# Antibody Fv mutations at the surface of a Mucorales thioredoxin-like protein

The binder, an antibody Fv, covers a surface of a thioredoxin-like protein from Mucorales where hydrophobic strand and helix residues meet more polar loops and the N-terminus.

Target sequence: MSHPLIVFSKTYCPYSKKAKAILDSFDYSSPYHIVEVDLRDDGDKVKQALGEISGRYTFPNVFVQGTSIGGASEIESMHQQDQLTALLRSEGIIT

Starting design: VH: QVQLQQPGAELVKPGASVKLSCKASGYNFLMFPIHWVKQRPGHGLEWIGEILPILDETNYNEKIQKKATLTADKSSSTAFMQLSSLTSEDSAVYYCARNLSLGGLGVWGAGTTVTVSS VL: DILLTQSPAILSVSPGERVSFSCRASQSVDKYLHWYQQRTNGSPRLLIKYISESVSGIPSRFSGSGSGTDFTLSINSVESEDIANYYCQQDRVYPSTFGSGTKLEIK

Structure prediction before any mutation:
């Protein structure tokens, strides 16, 4: 199955929790994918790979259609400007 | 340009194993699943499984005797499928394909023809 | 597993004719139904995604329709290069499955 929206997160991170809370406010046709990097044995390797492909080594790191759209502050800013809703709808992630 | 490159053919003996490669280029290899599809001569297409390279996350077709092990090498952008305990029923063309973000296999390799012959 | 039944197994038409391919699912696949073309000695090529959505680079003569369990791929004016096998695929649930295929022959 495809993963058009993926959130790389740490369970204990307040910024990761905030980003997920914003994303949870939408009605999805299929649940988005959450990866709790702190719960993985290979978490450090995942972090390194994310940094190499996105330039971001911090969490959360939110990917839409394979491209990072940022972390919590970027998600919050986009949401406040209705840009997040527009993006998710244009990509068919929400209705 | 998005491409998936596969070797053309493999000749193997019954009972042996073979490792098939699928080299990706032109896109973010880590973030998109690679699917593997089997096609026996005169038969249709059969989904084997998928791997998401960033996570090494796999899903296999559990209704088929599990013969395949899917792996990915992040540094070379190459997905692999190892087929074990080969029989004549494993003689087929094996494709790798890239999933579009919302579904559908939009990019296909040329396929590797595996011939299992005593 | 979701069974996809394609009928008929072979369609034989003349150039310029309209042709339709049928795919029926054993249970609902919602919108998660895609169509592929495979020419002799070629790899499959995605023609239509999500029942009816166009794919870049695919001629406009290809269209899709249907819902739930009953789906149709249409070619409104068949050309000689359309000689191929045509497959439907669902990716609603694991395992993903393909239909048995319909071979298009052109006179």
């Amino acid at each position: 199955m495809s993963h058009p929206l993926i959130v790389f997160s740490k369970t204990y991170c307040p910024y990761s929790k905030k980003a997920k809370a914003i994303l949870d406010s939408f009605d999805y046709s299929s649940p988005y994918h959450i990866v709790e990097v702190d719960l993985r044995d290979d978490g450090d390797k995942v972090k390194q790979a994310l940094g190499e492909i996105s330039g971001r080594y911090t969490f959360p790191n939110v990917f839409v259609q394979g491209t990072s759209i940022g972390g919590a502050s970027e998600i919050e800013s986009m949401h406040q400007q209705d840009q997040l809703t527009a993006l998710l709808r244009s990509e068919g992630i929400i209705t | 340009q998005v491409q998936l490159q596969q070797p053309g053919a493999e000749l193997v003996k019954p009972g042996a194993s073979v490792k098939l490669s699928c080299k990706a280029s032109g896109y973010n290899f880590l973030m998109f699943p690679i699917h593997w599809v089997k096609q026996r001569p005169g038969h249709g297409l059969e989904w084997i499984g998928e791997i998401l390279p960033i996570l090494d996350e796999t899903n296999y077709n559990e209704k088929i005797q599990k013969k395949a092990t899917l792996t990915a090498d992040k540094s070379s952008s190459t997905a692999f499928m190892q087929l074990s305990s080969l029989t004549s029923e494993d003689s087929a063309v094996y494709y790798c394909a890239r999933n579009l973000s919302l579904g559908g296999l939009g990019v296909w390799g040329a396929g590797t023809t595996v011939t299992v012959s005593s | 597993d979701i069974l996809l039944t394609q009928s008929p197994a072979i369609l034989s038409v003349s150039p310029g004719e309209r042709v339709s391919f049928s795919c029926r699912a054993s249970q609902s696949v919602d919108k998660y139904l895609h169509w592929y073309q495979q020419r002799t000695n070629g790899s499959p090529r995605l023609l239509i995604k999500y029942i009816s959505e166009s794919v870049s680079g695919i001629p406009s003569r290809f269209s899709g329709s249907g819902s739930g369990t009953d789906f149709t791929l249409s070619i409104n004016s068949v050309e000689s290069e359309d000689i191929a096998n045509y497959y439907c695929q669902q990716d609603r649930v694991y395992p993903s499955t393909f239909g048995s295929g319909t071979k298009l022959e052109i006179k």

All structures and effects on binding come from computational predictions of the interface, and none is measured. Binder residues carry H: for the heavy chain or L: for the light chain, while unprefixed residues belong to the target. Numbering is sequential along each chain. The starting design is the first lead, and each variant is made from and compared with the current lead.

## H:E50R

The H:E50R variant shows poorer predicted binding. In CDR-H2, the glutamate grazes M1, whereas the arginine grazes H3. Such marginal contacts explain little, although the reversed charge may be unfavorable near the target's N-terminus.

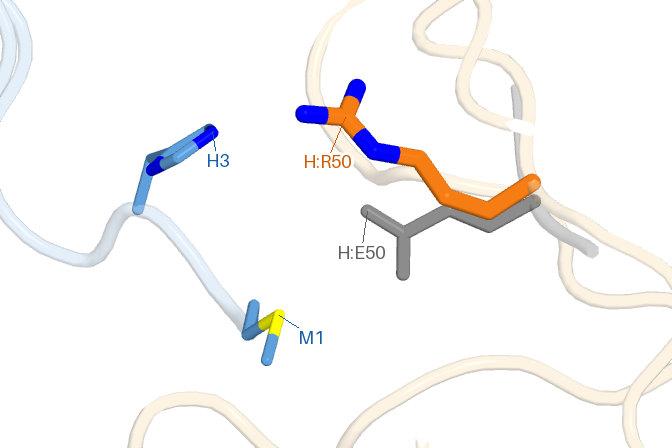
H:E50R beside M1 and H3, with the old side chain in gray, the new one in orange and target residues in blue. In every panel, a dashed line is a polar contact in that particular model; some don't hold up in repeat predictions, and the text doesn't count them.

## H:E50L

Predicted binding with H:E50L worsens sharply. Leucine removes the charge beside M1, and the Fv has no reliable placement on the target. Together with the arginine result, this suggests that the acidic group matters despite its faint contact.

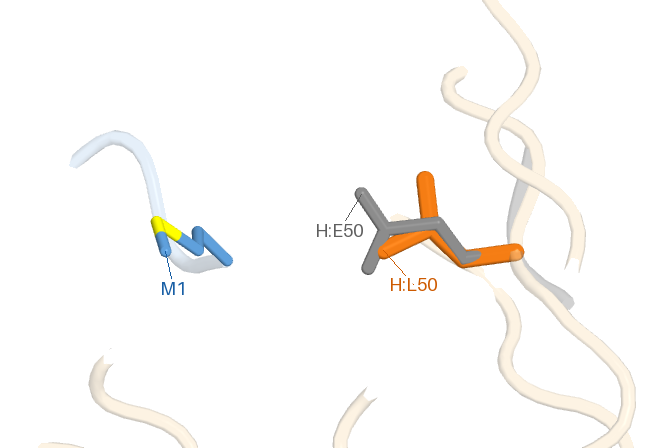
H:E50L near M1, with the variant overlaid on the lead's pose.

## H:L55W

The H:L55W variant is predicted to bind the target much more weakly. The CDR-H2 leucine rests against V35 and R40, and its backbone hydrogen-bonds to R40. With tryptophan the binding geometry is uncertain, possibly because the indole is too large for this site.

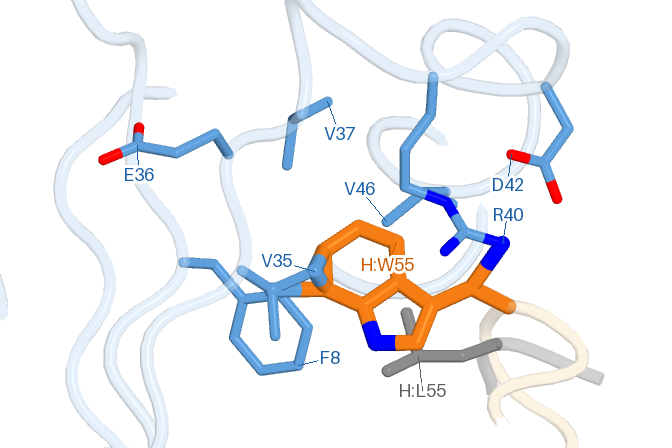
H:L55W among F8, V35, R40, D42 and V46.

## H:L55S, H:E57N and L:Y32S

Together, H:L55S, H:E57N and L:Y32S amount to a large downgrade in predicted binding. They replace the leucine against V35 and R40, a CDR-H2 glutamate that skims H3 and H33, and a CDR-L1 tyrosine that hydrogen-bonds to S30. No dependable complex emerges, and the loss cannot be assigned to one mutation.

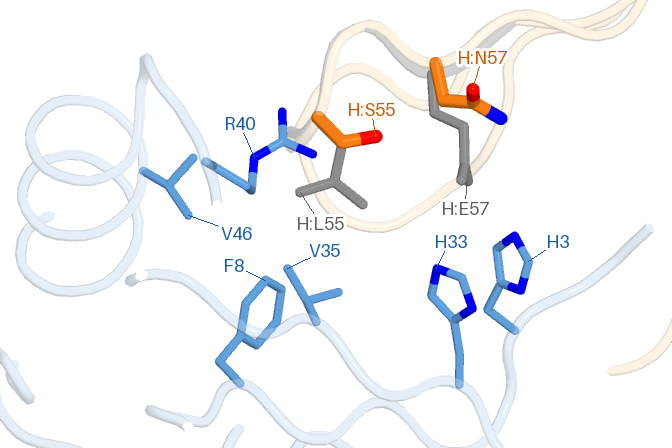
H:L55S and H:E57N overlaid on the lead's pose, near H3, H33, V35 and R40.

## H:N28S

H:N28S appears to hurt predicted binding severely. The CDR-H1 asparagine hydrogen-bonds to the backbone of G66. The smaller serine may offer too little contact here, but the variant's position on the target is too uncertain to confirm this.

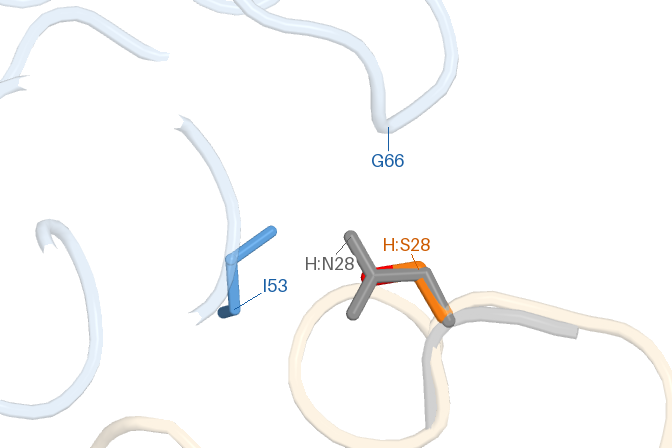
H:N28S beside I53 and G66.

## H:L55V, H:L102I and L:R92K

The variant with H:L55V, H:L102I and L:R92K shows better predicted binding and becomes the current lead. H:V55 keeps the backbone hydrogen bond and packing with R40, and meets V46 in place of V35. In CDR-H3, H:I102 retains G92 and adds P4. In CDR-L3, L:K92 brushes M1, where the arginine has no persistent contact.

Elsewhere, H:P33 gains packing against H3, H:H35 against M1 and H:I54 against L50, while H:S101 loses its packing with Q65. The β-branched side chains may seat the Fv more snugly, but their contributions are not isolated.

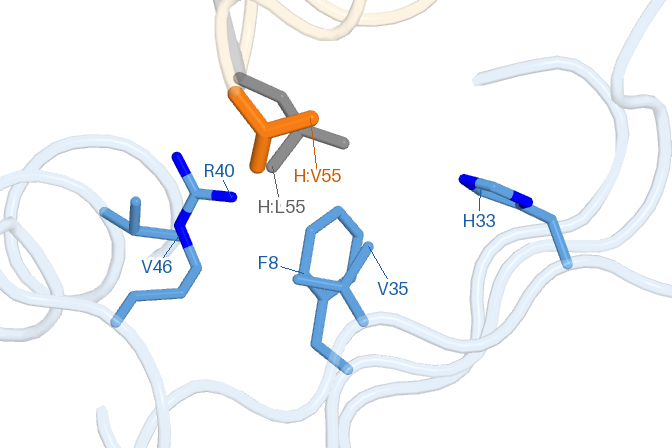
H:L55V among F8, H33, V35, R40 and V46.

## H:I102R

Predicted binding with H:I102R worsens. Arginine gives up the packing against P4 and G92, instead lying along E91 and hydrogen-bonding to the backbones of S90 and E91. H:H35 also loses its packing with M1. The new polar bonds, which must compete with water, apparently do not repay these losses.

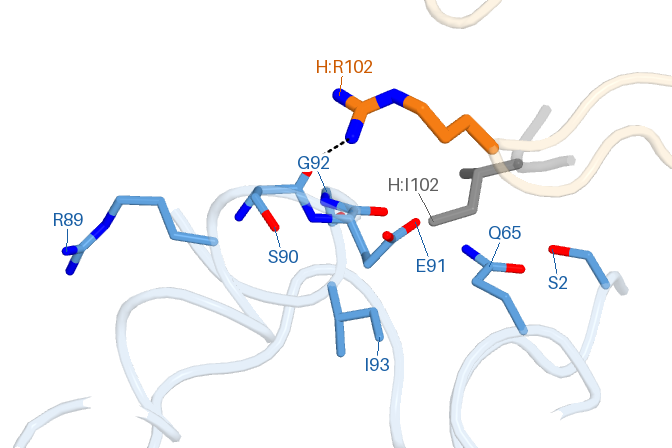
H:I102R near S2, Q65, S90, E91 and G92.

## H:M31Y and H:I102T

With H:M31Y and H:I102T, the Fv is expected to bind far more poorly. In the lead, H:M31 of CDR-H1 nestles among F8, I53, F63 and G66, while H:I102 covers P4 and G92. The variant has no well-defined placement. A rigid tyrosine may fit the hydrophobic patch less well than flexible methionine, and threonine offers less nonpolar surface than isoleucine, so either could be responsible.

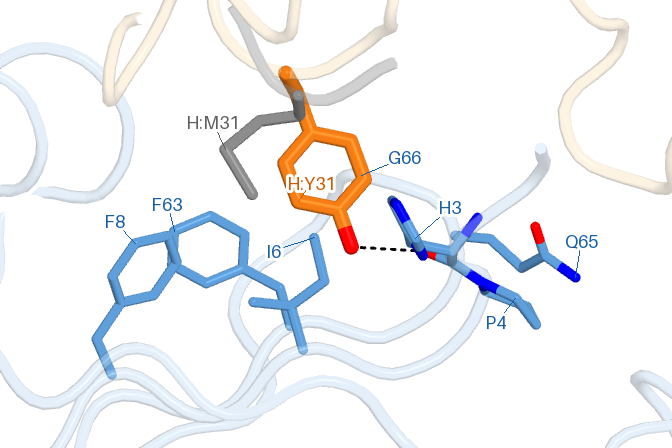
H:M31Y among I6, F8, F63, Q65 and G66.

## H:L30F, H:E57I and H:I102L

The combination of H:L30F, H:E57I and H:I102L is a major downgrade in modelled binding. In the lead, H:L30 of CDR-H1 lightly contacts A49 and I53, H:E57 now hydrogen-bonds to H33, and H:I102 sits against P4 and G92. Isoleucine cannot supply a side-chain hydrogen bond to H33, but without a trustworthy structure the effects remain unresolved.

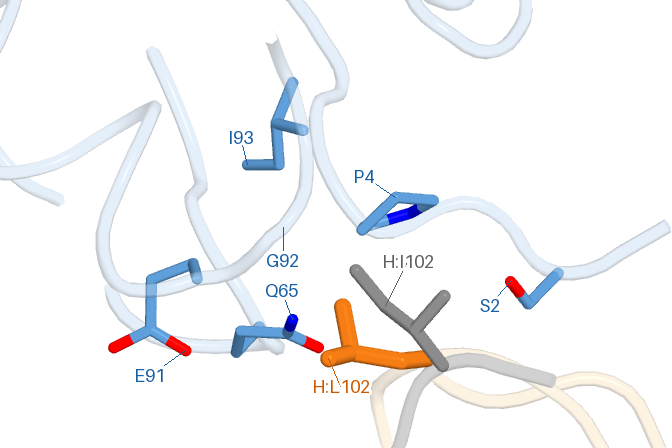
H:I102L near S2, P4, Q65 and G92.

## H:V55L, H:S101G and H:I102R

Combining H:V55L, H:S101G and H:I102R seems to reduce predicted binding. H:L55 returns from V46 to V35 while keeping R40, and H:G101, like the serine, only skims S2 and Q65. Here H:R102 preserves the packing with P4 and G92 and hydrogen-bonds to the G92 backbone.

A like-charge approach between H:D56 and D42 disappears, but so does the packing of H:H35 against M1. These mixed changes do not clearly explain the decline.

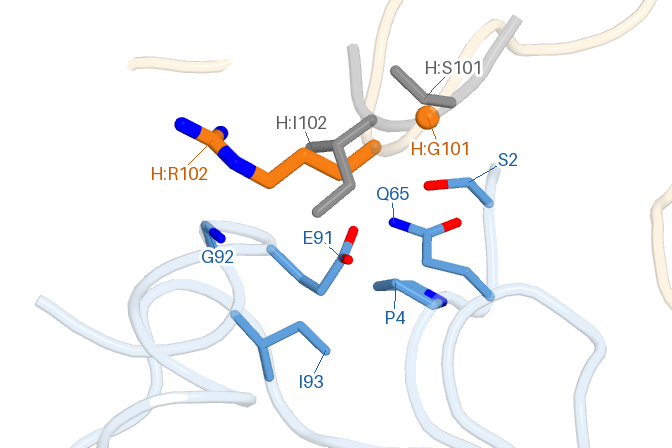
H:I102R and H:S101G near S2, P4, Q65 and G92.

## H:L52H

The H:L52H variant shows much poorer predicted binding. This CDR-H2 leucine makes only glancing contact with H3, I6 and H33, yet histidine leaves the complex poorly defined. The contacts alone do not account for so large an effect.

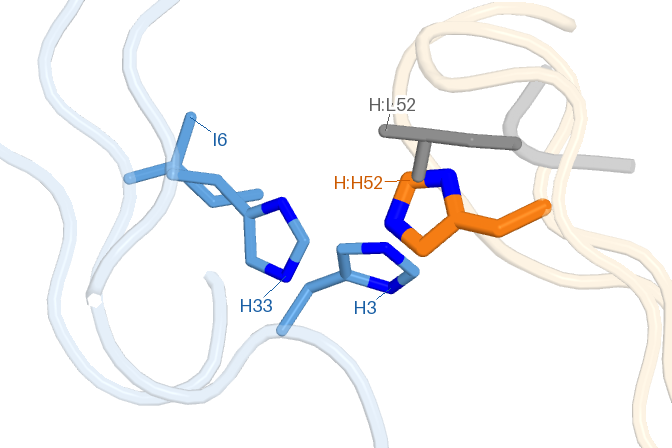
H:L52H beside H3, I6 and H33.

## H:E57I

Computed binding with H:E57I falls steeply. Isoleucine removes the carboxylate that hydrogen-bonds to H33, and no reliable binding mode remains. This suggests that H33 needs a polar partner, and that H:E57I could suffice to explain the loss in the earlier combination containing it.

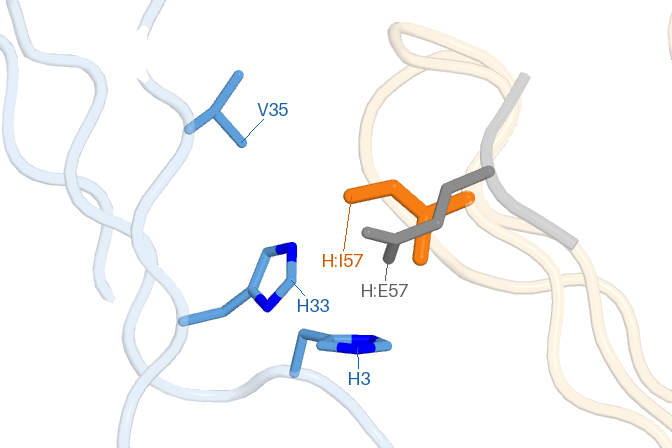
H:E57I beside H3, H33 and V35.

## H:N28T and H:H35I

The variant carrying H:N28T and H:H35I is predicted to bind the target better, and both CDR-H1 mutations enter the current lead. H:T28 trades the hydrogen bond to G66 for packing against I53, while H:I35 gives up M1 and has no lasting target contact. Elsewhere, H:K74 gains a salt bridge with E52, H:N99 hydrogen-bonds to the M1 backbone, and the H:I102 backbone bonds to S2.

Threonine's extra methyl group may supply packing that serine cannot, although the gain cannot be credited to either mutation alone.

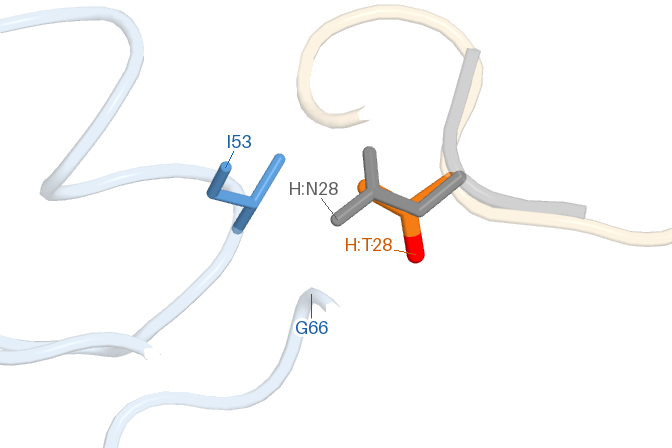
H:N28T beside I53 and G66.

## L:Y50I

L:Y50I represents an upgrade in predicted binding and is carried forward. The CDR-L2 tyrosine only grazes S2, and isoleucine makes no consistent contact with the target. Direct contacts therefore do not explain the improvement.

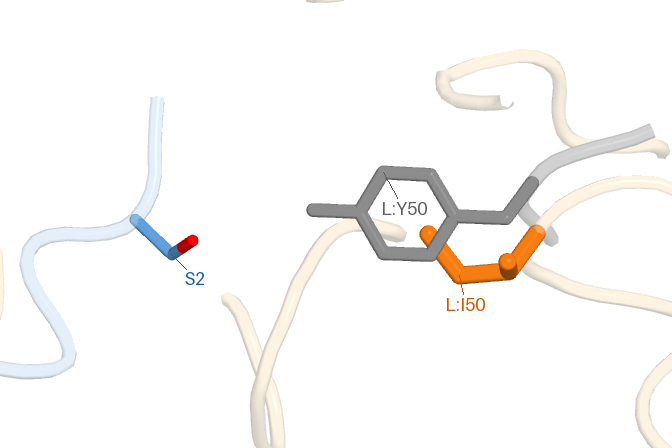
L:Y50I near S2.

## H:V55N

H:V55N appears to weaken predicted binding greatly. In the current lead, valine lies against V35, R40 and V46. Asparagine keeps both the packing and the backbone hydrogen bond with R40, but loses V35 and V46. A polar amide is probably a poor match for these nonpolar side chains.

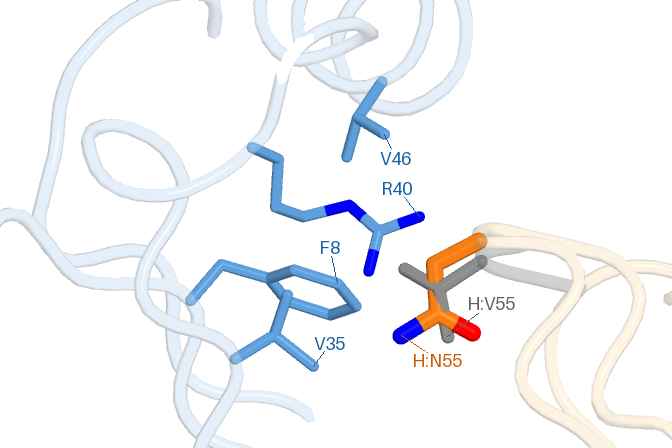
H:V55N among F8, V35, R40 and V46.

## H:N99G and H:I102L

The variant with H:N99G and H:I102L shows far poorer predicted binding. In CDR-H3, glycine removes the side chain that rests against S2. H:L102 keeps G92 and makes a backbone hydrogen bond to S2, but loses P4. Reduced packing along the target's N-terminal segment and a more flexible loop may both contribute.

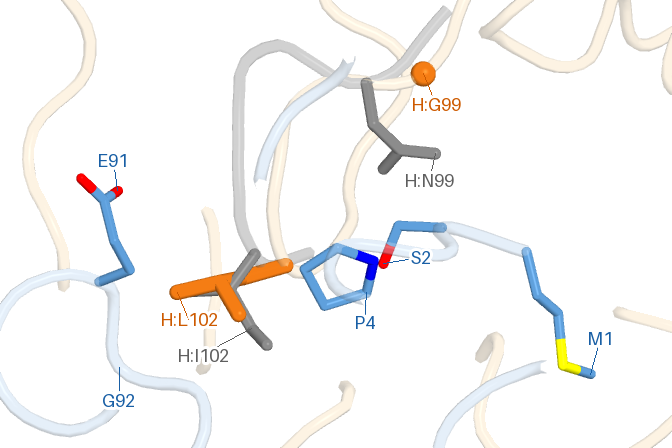
H:I102L and H:N99G near M1, S2, P4 and G92.

## Final design

The best design is the lead obtained with L:Y50I, which also carries H:N28T, H:H35I, H:L55V, H:L102I and L:R92K. It is predicted to bind far better than the starting design, and its interface is modelled with confidence.

Final sequences: VH: QVQLQQPGAELVKPGASVKLSCKASGYTFLMFPIIWVKQRPGHGLEWIGEILPIVDETNYNEKIQKKATLTADKSSSTAFMQLSSLTSEDSAVYYCARNLSIGGLGVWGAGTTVTVSS VL: DILLTQSPAILSVSPGERVSFSCRASQSVDKYLHWYQQRTNGSPRLLIKIISESVSGIPSRFSGSGSGTDFTLSINSVESEDIANYYCQQDKVYPSTFGSGTKLEIK

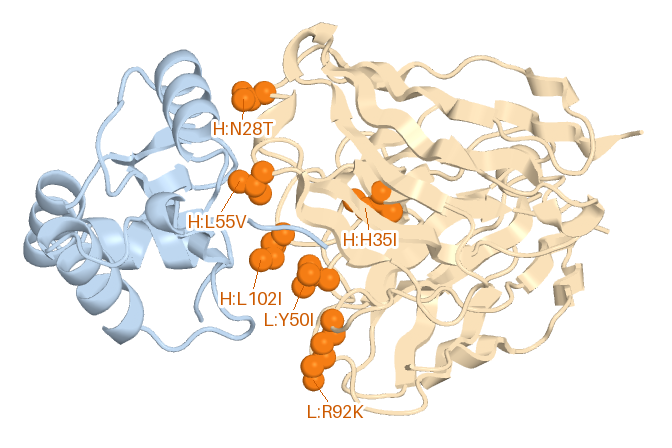
The final complex, with the target in pale blue, the binder in pale orange and side chains that differ from the start as orange spheres.

## What the predictions favor

The predictions favor an interface carried mainly by the heavy chain. H:T28, H:L30, H:M31 and H:I54 cover the hydrophobic patch of F8, L50, I53 and F63, with H:F32 against Q65 and G66. A compact aliphatic residue such as H:V55 suits V35 and V46 while its backbone bonds to R40. Near the target's termini, the favored arrangement places H:I102 against P4 and G92, H:N99 against S2, H:P33 against H3 and L:Y94 against M1.

Glutamate is preferred over the tested alternatives at H:E57, which hydrogen-bonds to H33, and at H:E50, which bonds to the M1 backbone in the final model. L:Y32 adds a hydrogen bond to S29.

The predictions disfavor very bulky or polar replacements for H:V55, aliphatic replacements for either glutamate, and arginine in place of H:E50 or H:I102. They also disfavor H:N28S and H:L52H, so neither a small substitution nor a faint contact makes a mutation safe.